Target, a bacterial monooxygenase: MPARMLQLNFKFNVSRADYEDAVSPLASDFAVVPGLRWKIWLMNDRESEAGGLYLFDDEASLTAYLEGPLASGVANHPALSDMSAKQFDVMDELTAITRGPVG

Starting design, an 88-residue minibinder: MKTVEFKLDNYIAKAQRKDGNLVAFIYTNNKKGKLLFALELDLKEKKVEAYFFPSKKNLKERKKIADYLLKKYSFEELKEKIEKALSQ

Predicted complex (target, then binder):
Amino acid sequence: MPARMLQLNFKFNVSRADYEDAVSPLASDFAVVPGLRWKIWLMNDRESEAGGLYLFDDEASLTAYLEGPLASGVANHPALSDMSAKQFDVMDELTAITRGPVG
Amino acid sequence: MKTVEFKLDNYIAKAQRKDGNLVAFIYTNNKKGKLLFALELDLKEKKVEAYFFPSKKNLKERKKIADYLLKKYSFEELKEKIEKALSQ
Repeated sequence: MPARMLQLNFKFNVSRADYEDAVSPLASDFAVVPGLRWKIWLMNDRESEAGGLYLFDDEASLTAYLEGPLASGVANHPALSDMSAKQFDVMDELTAITRGPVG
Repeated sequence: MKTVEFKLDNYIAKAQRKDGNLVAFIYTNNKKGKLLFALELDLKEKKVEAYFFPSKKNLKERKKIADYLLKKYSFEELKEKIEKALSQ
């Protein structure tokens, strides 16, 4: 089953400190998401923008995450806006040439 | 983003307009000033709902506070307080 990538991006309508305080306790919840290999947490303070890059074992595990309470609770919160959630296959050969961390 | 603070019971509220609705972010009134939850006022349906990040940390207590505030203040009272804060 090919690995599947989630690219998530959004704006936050509260301070960076407020955002970080609200989401930092979730890191341990993400660490045990079934099929999640890793998550890179992203922050662009200048634009009040945040998000993540998530690598899943397969499309099924990514879909299960998106349908779960962790993803839906974040998506519906008024502190966040302009949500973009895009899914990608990993281009394995090109990624290997540039030593991408997918294996 | 433009926010205006006001006191709501023993808490600090920071008001915003969002997508045609009104939002109040509710904080503890202390030096740490922690965000507890958001209240969103749906102006078309004339209702208010509380929103929480999915962390389990102190979730029971945060929900009790939201329930208390929503019993104490009507939709119209919240609307007036938020609009007054935003008009400053």

The site combines two helical stretches of the target, around Asp18–Asp29 and Pro69–Asn76, with loop residues Asn13, Val14 and His77–Ser81. In the starting design, binder strand residues Lys18, Val23, Phe25, Ala38, Glu40 and Tyr51 gather around target Pro78, while a binder loop carrying Phe53, Pro54 and Ser55 lies against the helices.

All structures and effects on binding here are computed judgments of the interface, not measurements. Each design mutates the binder and is compared with the reference, the best design up to that point.

## Design 1

Problem: What does Lys56→Ser do to the starting design?

Solution: Predicted binding is stronger, and this becomes the reference. Lys56, in the binder's loop, has no steady target contact, whereas serine forms both backbone and side-chain hydrogen bonds with target Asp29. Its short hydroxyl side chain probably helps fasten the loop to that carboxylate.

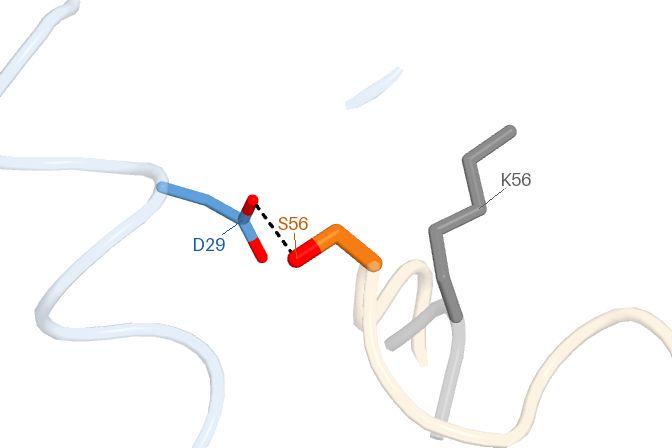
Lys56→Ser beside target Asp29, with the old side chain gray, the new one orange and the target blue. Dashes in these pictures mark polar contacts in a single prediction; the text counts only contacts that most of the models share.

## Design 2

Problem: How does Gln16→Phe + Ser55→Asn fare?

Solution: It comes out far behind in the prediction, with no reliable placement on the target. In the reference, strand residue Gln16 hydrogen-bonds to the backbone of target Asn13, which a phenylalanine side chain cannot do. Loop residue Ser55 only grazes target Pro25, Leu26 and Asp29. Either mutation could be responsible.

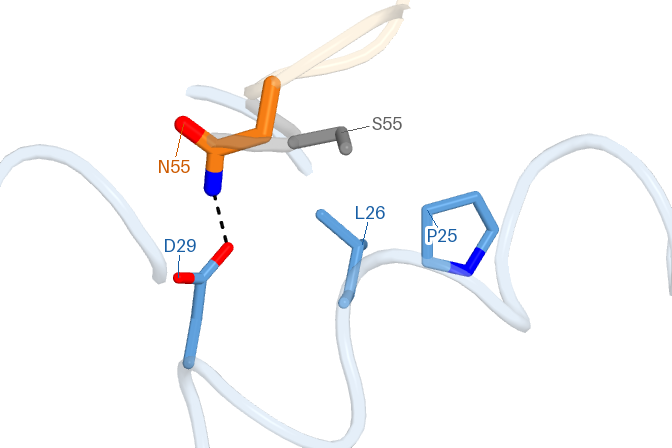
Ser55→Asn with target Pro25, Leu26 and Asp29.

## Design 3

Problem: What follows from Lys7→Ile + Asp9→Gly?

Solution: The pair comes out ahead in the prediction and is carried forward. Neither position 7, in the first strand, nor position 9, in a loop, steadily touches the target before or after, so contacts do not explain the gain. Isoleucine suits strands and glycine suits turns, so one or both may help the binder's own fold.

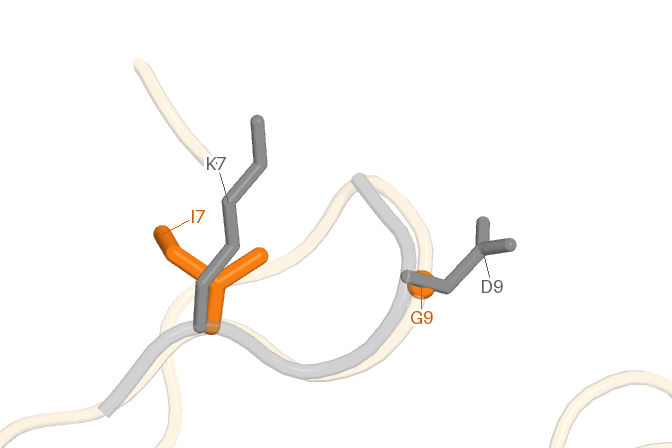
Lys7→Ile + Asp9→Gly, with no target residue near enough to draw.

## Design 4

Problem: What happens with Ala38→Ser + Phe53→Trp?

Solution: Predicted binding is much weaker, and the complex becomes uncertain. The reference's Ala38, on a strand, rests against target Pro78, while its Phe53 nestles among target Ala22, Val23, Leu26, Val74, His77 and Leu80. Serine adds polarity to one nonpolar contact and tryptophan adds bulk to the other, but their effects cannot be separated.

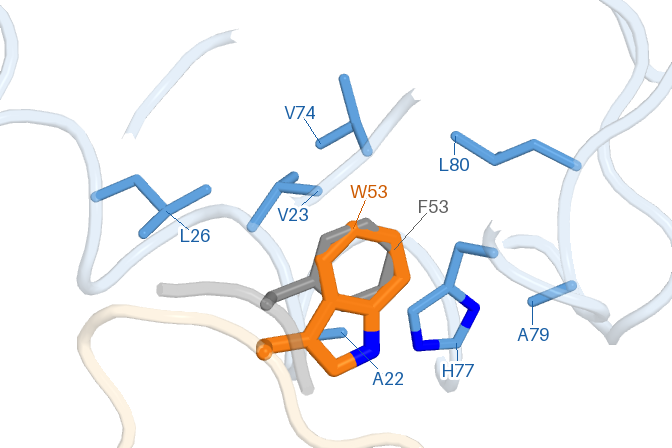
Phe53→Trp among target Ala22, Val23, Leu26, Val74, His77, Ala79 and Leu80.

## Design 5

Problem: How does Phe52→Arg compare with the reference?

Solution: It falls far behind in the prediction. Loop residue Phe52 only brushes target Gly73 and His77, yet with arginine no dependable binding arrangement emerges. Such light contacts hardly explain the loss. The ring may instead support the shape of the binder's loop.

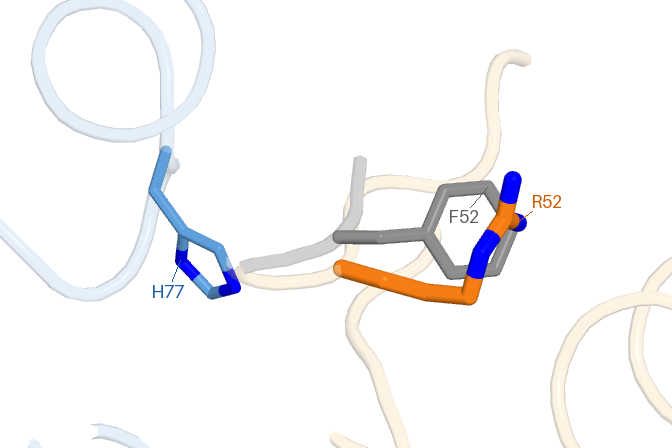
Phe52→Arg near target His77.

## Design 6

Problem: What is the effect of Val23→Ile + Phe53→Gln?

Solution: Much weaker binding is predicted, and the binder's position is unresolved. Isoleucine enlarges binder Val23, a strand residue touching target Pro78. Glutamine replaces the ring of Phe53 with a polar amide, a likely mismatch for the hydrophobic pocket between the target's helices. This pair alone cannot apportion the loss.

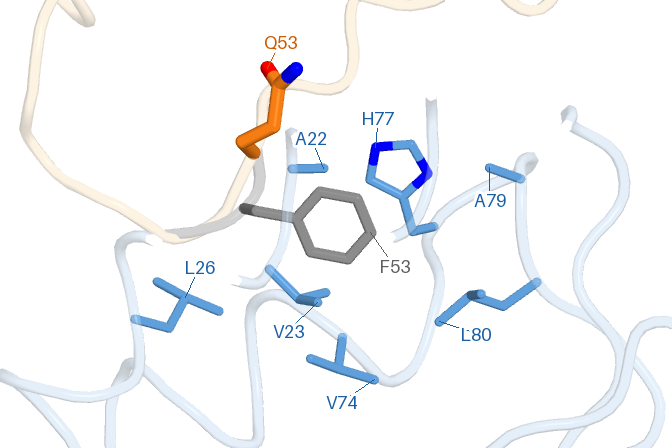
Phe53→Gln with target Ala22, Val23, Leu26, Val74, His77, Ala79 and Leu80.

## Design 7

Problem: Where does Tyr27→Lys leave the binder?

Solution: Far behind the reference in the prediction. Strand residue Tyr27 lies against target Asp18 and hydrogen-bonds to it. Lysine keeps the packing and forms a salt bridge instead, and binder Leu35 also reaches that aspartate. The new charge pair apparently does not compensate for the tyrosine, perhaps because its broad nonpolar surface matters more.

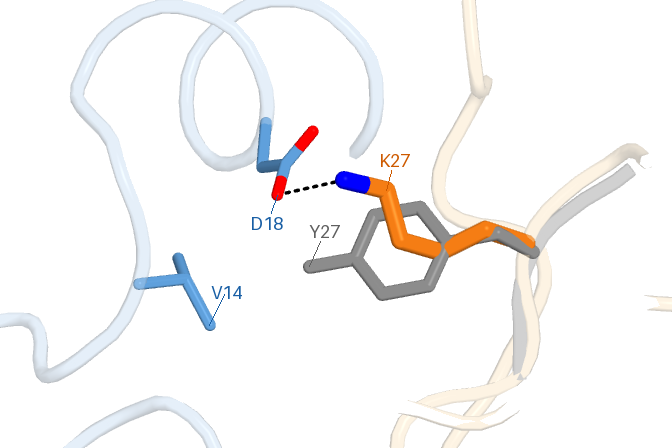
Tyr27→Lys beside target Val14 and Asp18.

## Design 8

Problem: What does Arg62→Glu change?

Solution: It strengthens predicted binding and joins the reference. Position 62, in the binder's first helix, makes no steady target contact with either side chain. Elsewhere, binder Ser55 settles against target Pro25, and binder Pro54 leaves target Leu26. The charge reversal may act indirectly, but these shifts offer no clear explanation.

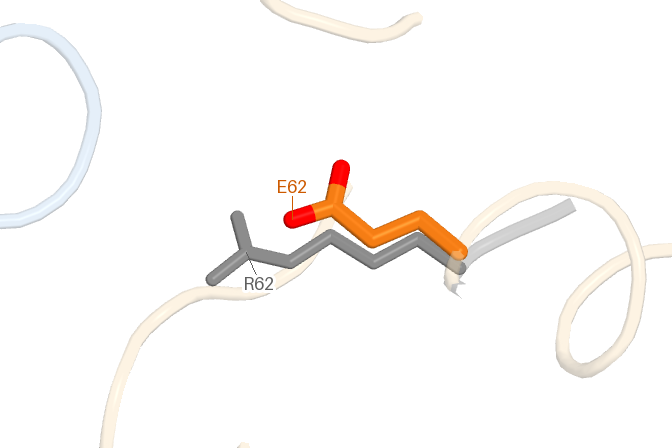
Arg62→Glu, with no target residue within drawing range.

## Design 9

Problem: How does the binder respond to Gly9→Asp + Ser56→Pro?

Solution: Its predicted binding weakens sharply. Position 9 still has no steady target contact. Proline, lacking both a hydroxyl and a backbone NH, loses the hydrogen bonds to target Asp29. The loop's contacts also shift: binder Pro54 takes over target Leu26 and Val74 from Phe53, and binder Ser55 leaves target Pro25. Proline is a plausible cause, though it is not tested alone.

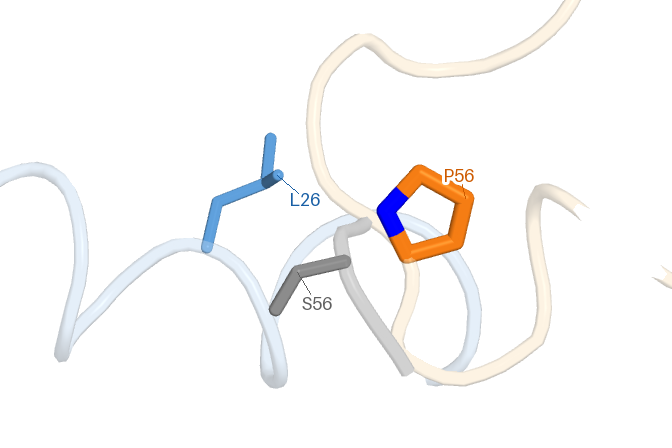
Ser56→Pro near target Leu26, with the old binder laid onto the new pose.

## Design 10

Problem: What comes of Ala38→Met?

Solution: The design trails far behind in the prediction and has no trustworthy bound structure. Alanine's methyl group meets target Pro78 amid several other binder side chains, so there is probably too little room for methionine.

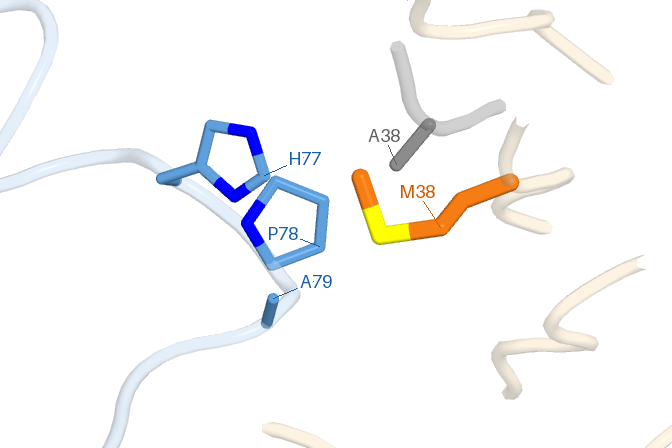
Ala38→Met with target His77, Pro78 and Ala79.

## Design 11

Problem: How does Phe53→Glu + Pro54→Val turn out?

Solution: Predicted binding is far weaker, with no convincing fit to the target. Glutamate would bring a charge into the hydrophobic pocket that Phe53 fills. Valine removes the rigid proline that rests on target Leu70 and Gly73. Both could hurt, and their shares are unknown.

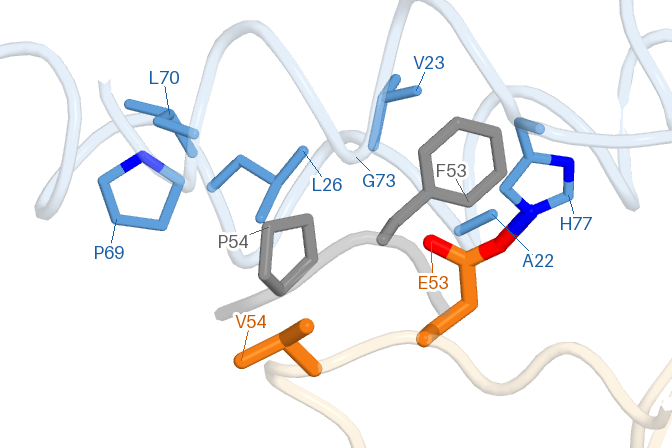
Phe53→Glu + Pro54→Val with target Ala22, Val23, Leu26, Pro69, Leu70, Gly73 and His77.

## Design 12

Problem: What does Ser56→Phe do?

Solution: It comes out behind in the prediction. The backbone hydrogen bond to target Asp29 survives, but the side-chain bond gives way to simple packing. A nonpolar ring is likely a poorer partner for a carboxylate than a hydroxyl is.

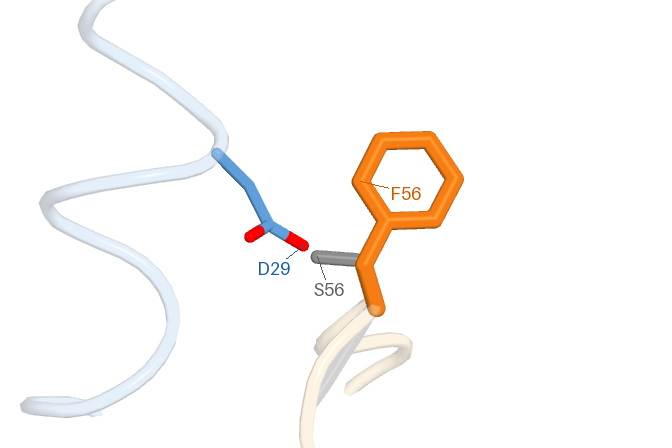
Ser56→Phe beside target Asp29.

## Design 13

Problem: How does Tyr27→Met fare?

Solution: Predicted binding is essentially unchanged, and the reference keeps tyrosine. Methionine loses the hydrogen bond to target Asp18 and only skims that residue. Meanwhile, binder Lys14 forms a salt bridge with it, and binder Lys34 meets target Asp21. Tyrosine's hydrogen bond thus seems dispensable, with methionine's nonpolar surface or the new contacts perhaps compensating.

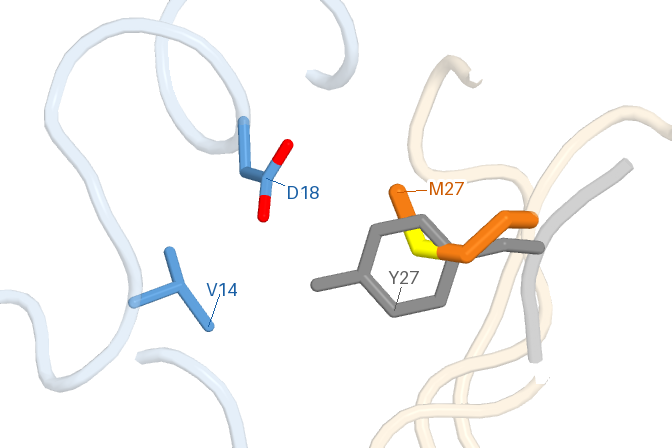
Tyr27→Met near target Val14 and Asp18.

## Design 14

Problem: What happens with Phe53→Gln on its own?

Solution: The prediction puts it far behind. Of the pocket residues that phenylalanine touches, glutamine retains only target Ala22. Binder Ala38 and Glu40 also lose target Pro78, and binder Pro54 loses target Leu70, although binder Ser55 gains target Leu26. The ring appears to seat the wider interface, and this mutation is damaging even without the Val23→Ile of design 6.

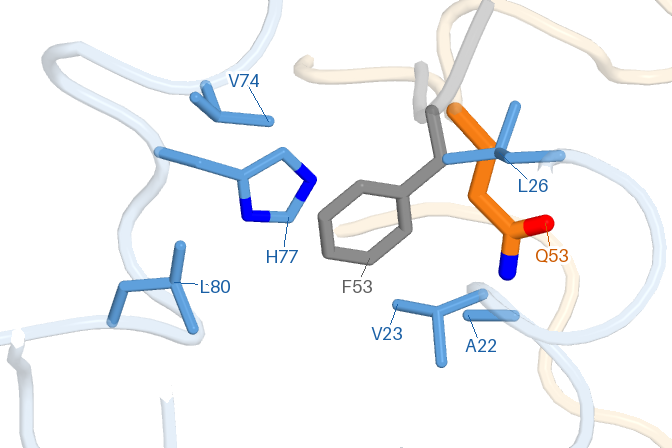
Phe53→Gln among target Ala22, Val23, Leu26, Val74, His77 and Leu80.

## Design 15

Problem: What is the result of Ser56→Asn?

Solution: Predicted binding drops steeply. Asparagine keeps both kinds of hydrogen bond to target Asp29 and adds packing against it, so the contacts do not account for the drop. Nor does size alone, since the larger phenylalanine costs less.

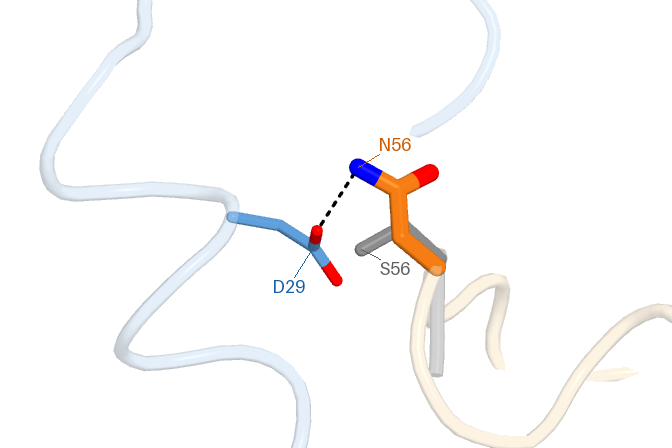
Ser56→Asn next to target Asp29.

## Design 16

Problem: How does Tyr27→Gln compare?

Solution: It lands far behind in the prediction. Glutamine loses the hydrogen bond and makes only glancing contact with target Asp18. Farther away, binder Phe53 loses target Leu26 and Val74, and binder Ser55 loses target Pro25. With methionine tolerated but lysine and glutamine costly, position 27 seems to need hydrophobic character.

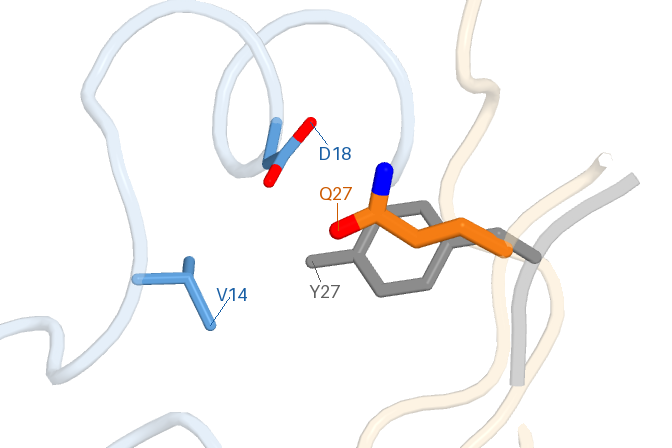
Tyr27→Gln with target Val14 and Asp18.

## Design 17

Problem: What follows from Ser55→Thr?

Solution: Binding is predicted to be much weaker. Threonine keeps serine's contact with target Pro25 and adds target Leu26, so lost packing is no explanation. Its branched side chain may strain the binder's loop.

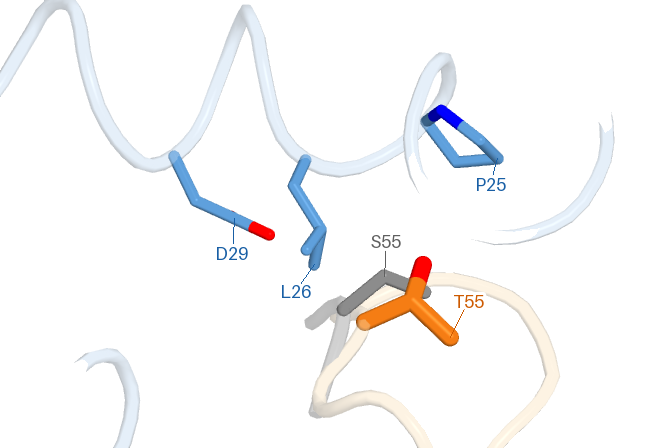
Ser55→Thr beside target Pro25, Leu26 and Asp29.

## Design 18

Problem: What is the effect of Phe53→Asp?

Solution: Predicted binding is far weaker, and the binder cannot be placed with confidence. Aspartate is short and charged, so it would probably leave the target's hydrophobic pocket underfilled and be costly to bury. This agrees with the other polar replacements for Phe53.

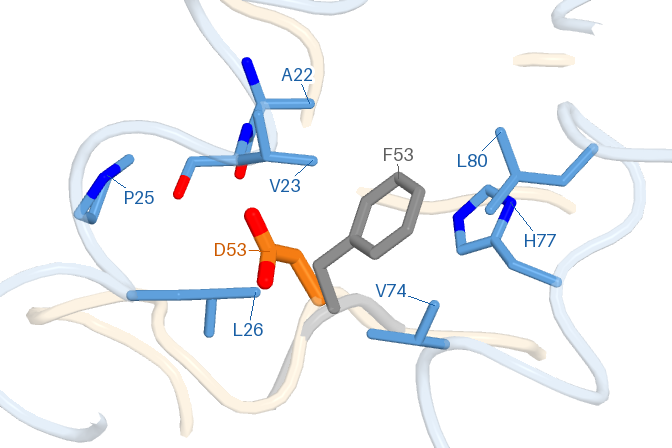
Phe53→Asp laid onto the earlier design's pose, with target Ala22, Val23, Pro25, Leu26, Val74, His77 and Leu80.

## The resulting binder

The best overall is design 8: MKTVEFILGNYIAKAQRKDGNLVAFIYTNNKKGKLLFALELDLKEKKVEAYFFPSSKNLKEEKKIADYLLKKYSFEELKEKIEKALSQ

It carries Lys7→Ile + Asp9→Gly + Lys56→Ser + Arg62→Glu. Its predicted binding is much stronger than that of the starting design, and its interface is modelled with confidence.

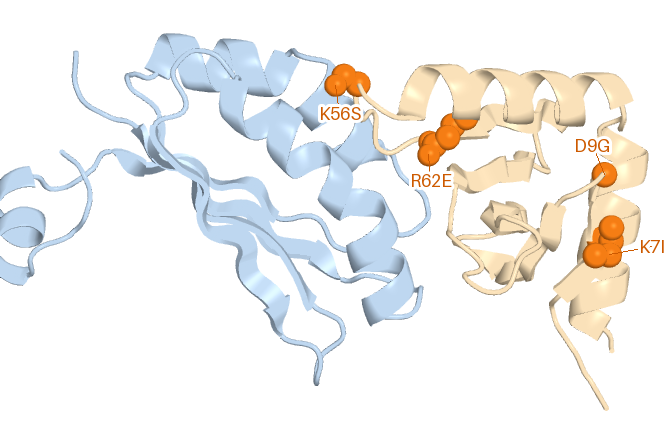
The final complex, with the target pale blue, the binder pale orange and the side chains that differ from the start as orange spheres.

## What the target wants

The predictions favor phenylalanine at binder position 53, filling the pocket formed by target Ala22, Val23, Leu26, Val74, His77 and Leu80. Around it, they favor keeping binder Phe52, Pro54 and Ser55, with Ser56 hydrogen-bonded to target Asp29.

On the binder's strands, the favored arrangement surrounds target Pro78 with a small Ala38 alongside Lys18, Val23, Phe25, Glu40 and Tyr51. Binder Gln16 hydrogen-bonds to target Asn13, and binder Leu35 rests on target Asp18 and Ala22. Position 27 does best with tyrosine or methionine, even though it faces an aspartate. Away from the interface, the predictions prefer binder Glu62 and the pairing of Ile7 with Gly9.

They argue against polar or charged residues at binder position 53, arginine at 52, bulk at 38, lysine or glutamine at 27, and even modest enlargement of the serines at 55 and 56. An added contact or salt bridge is not enough, by itself, to strengthen predicted binding at this site.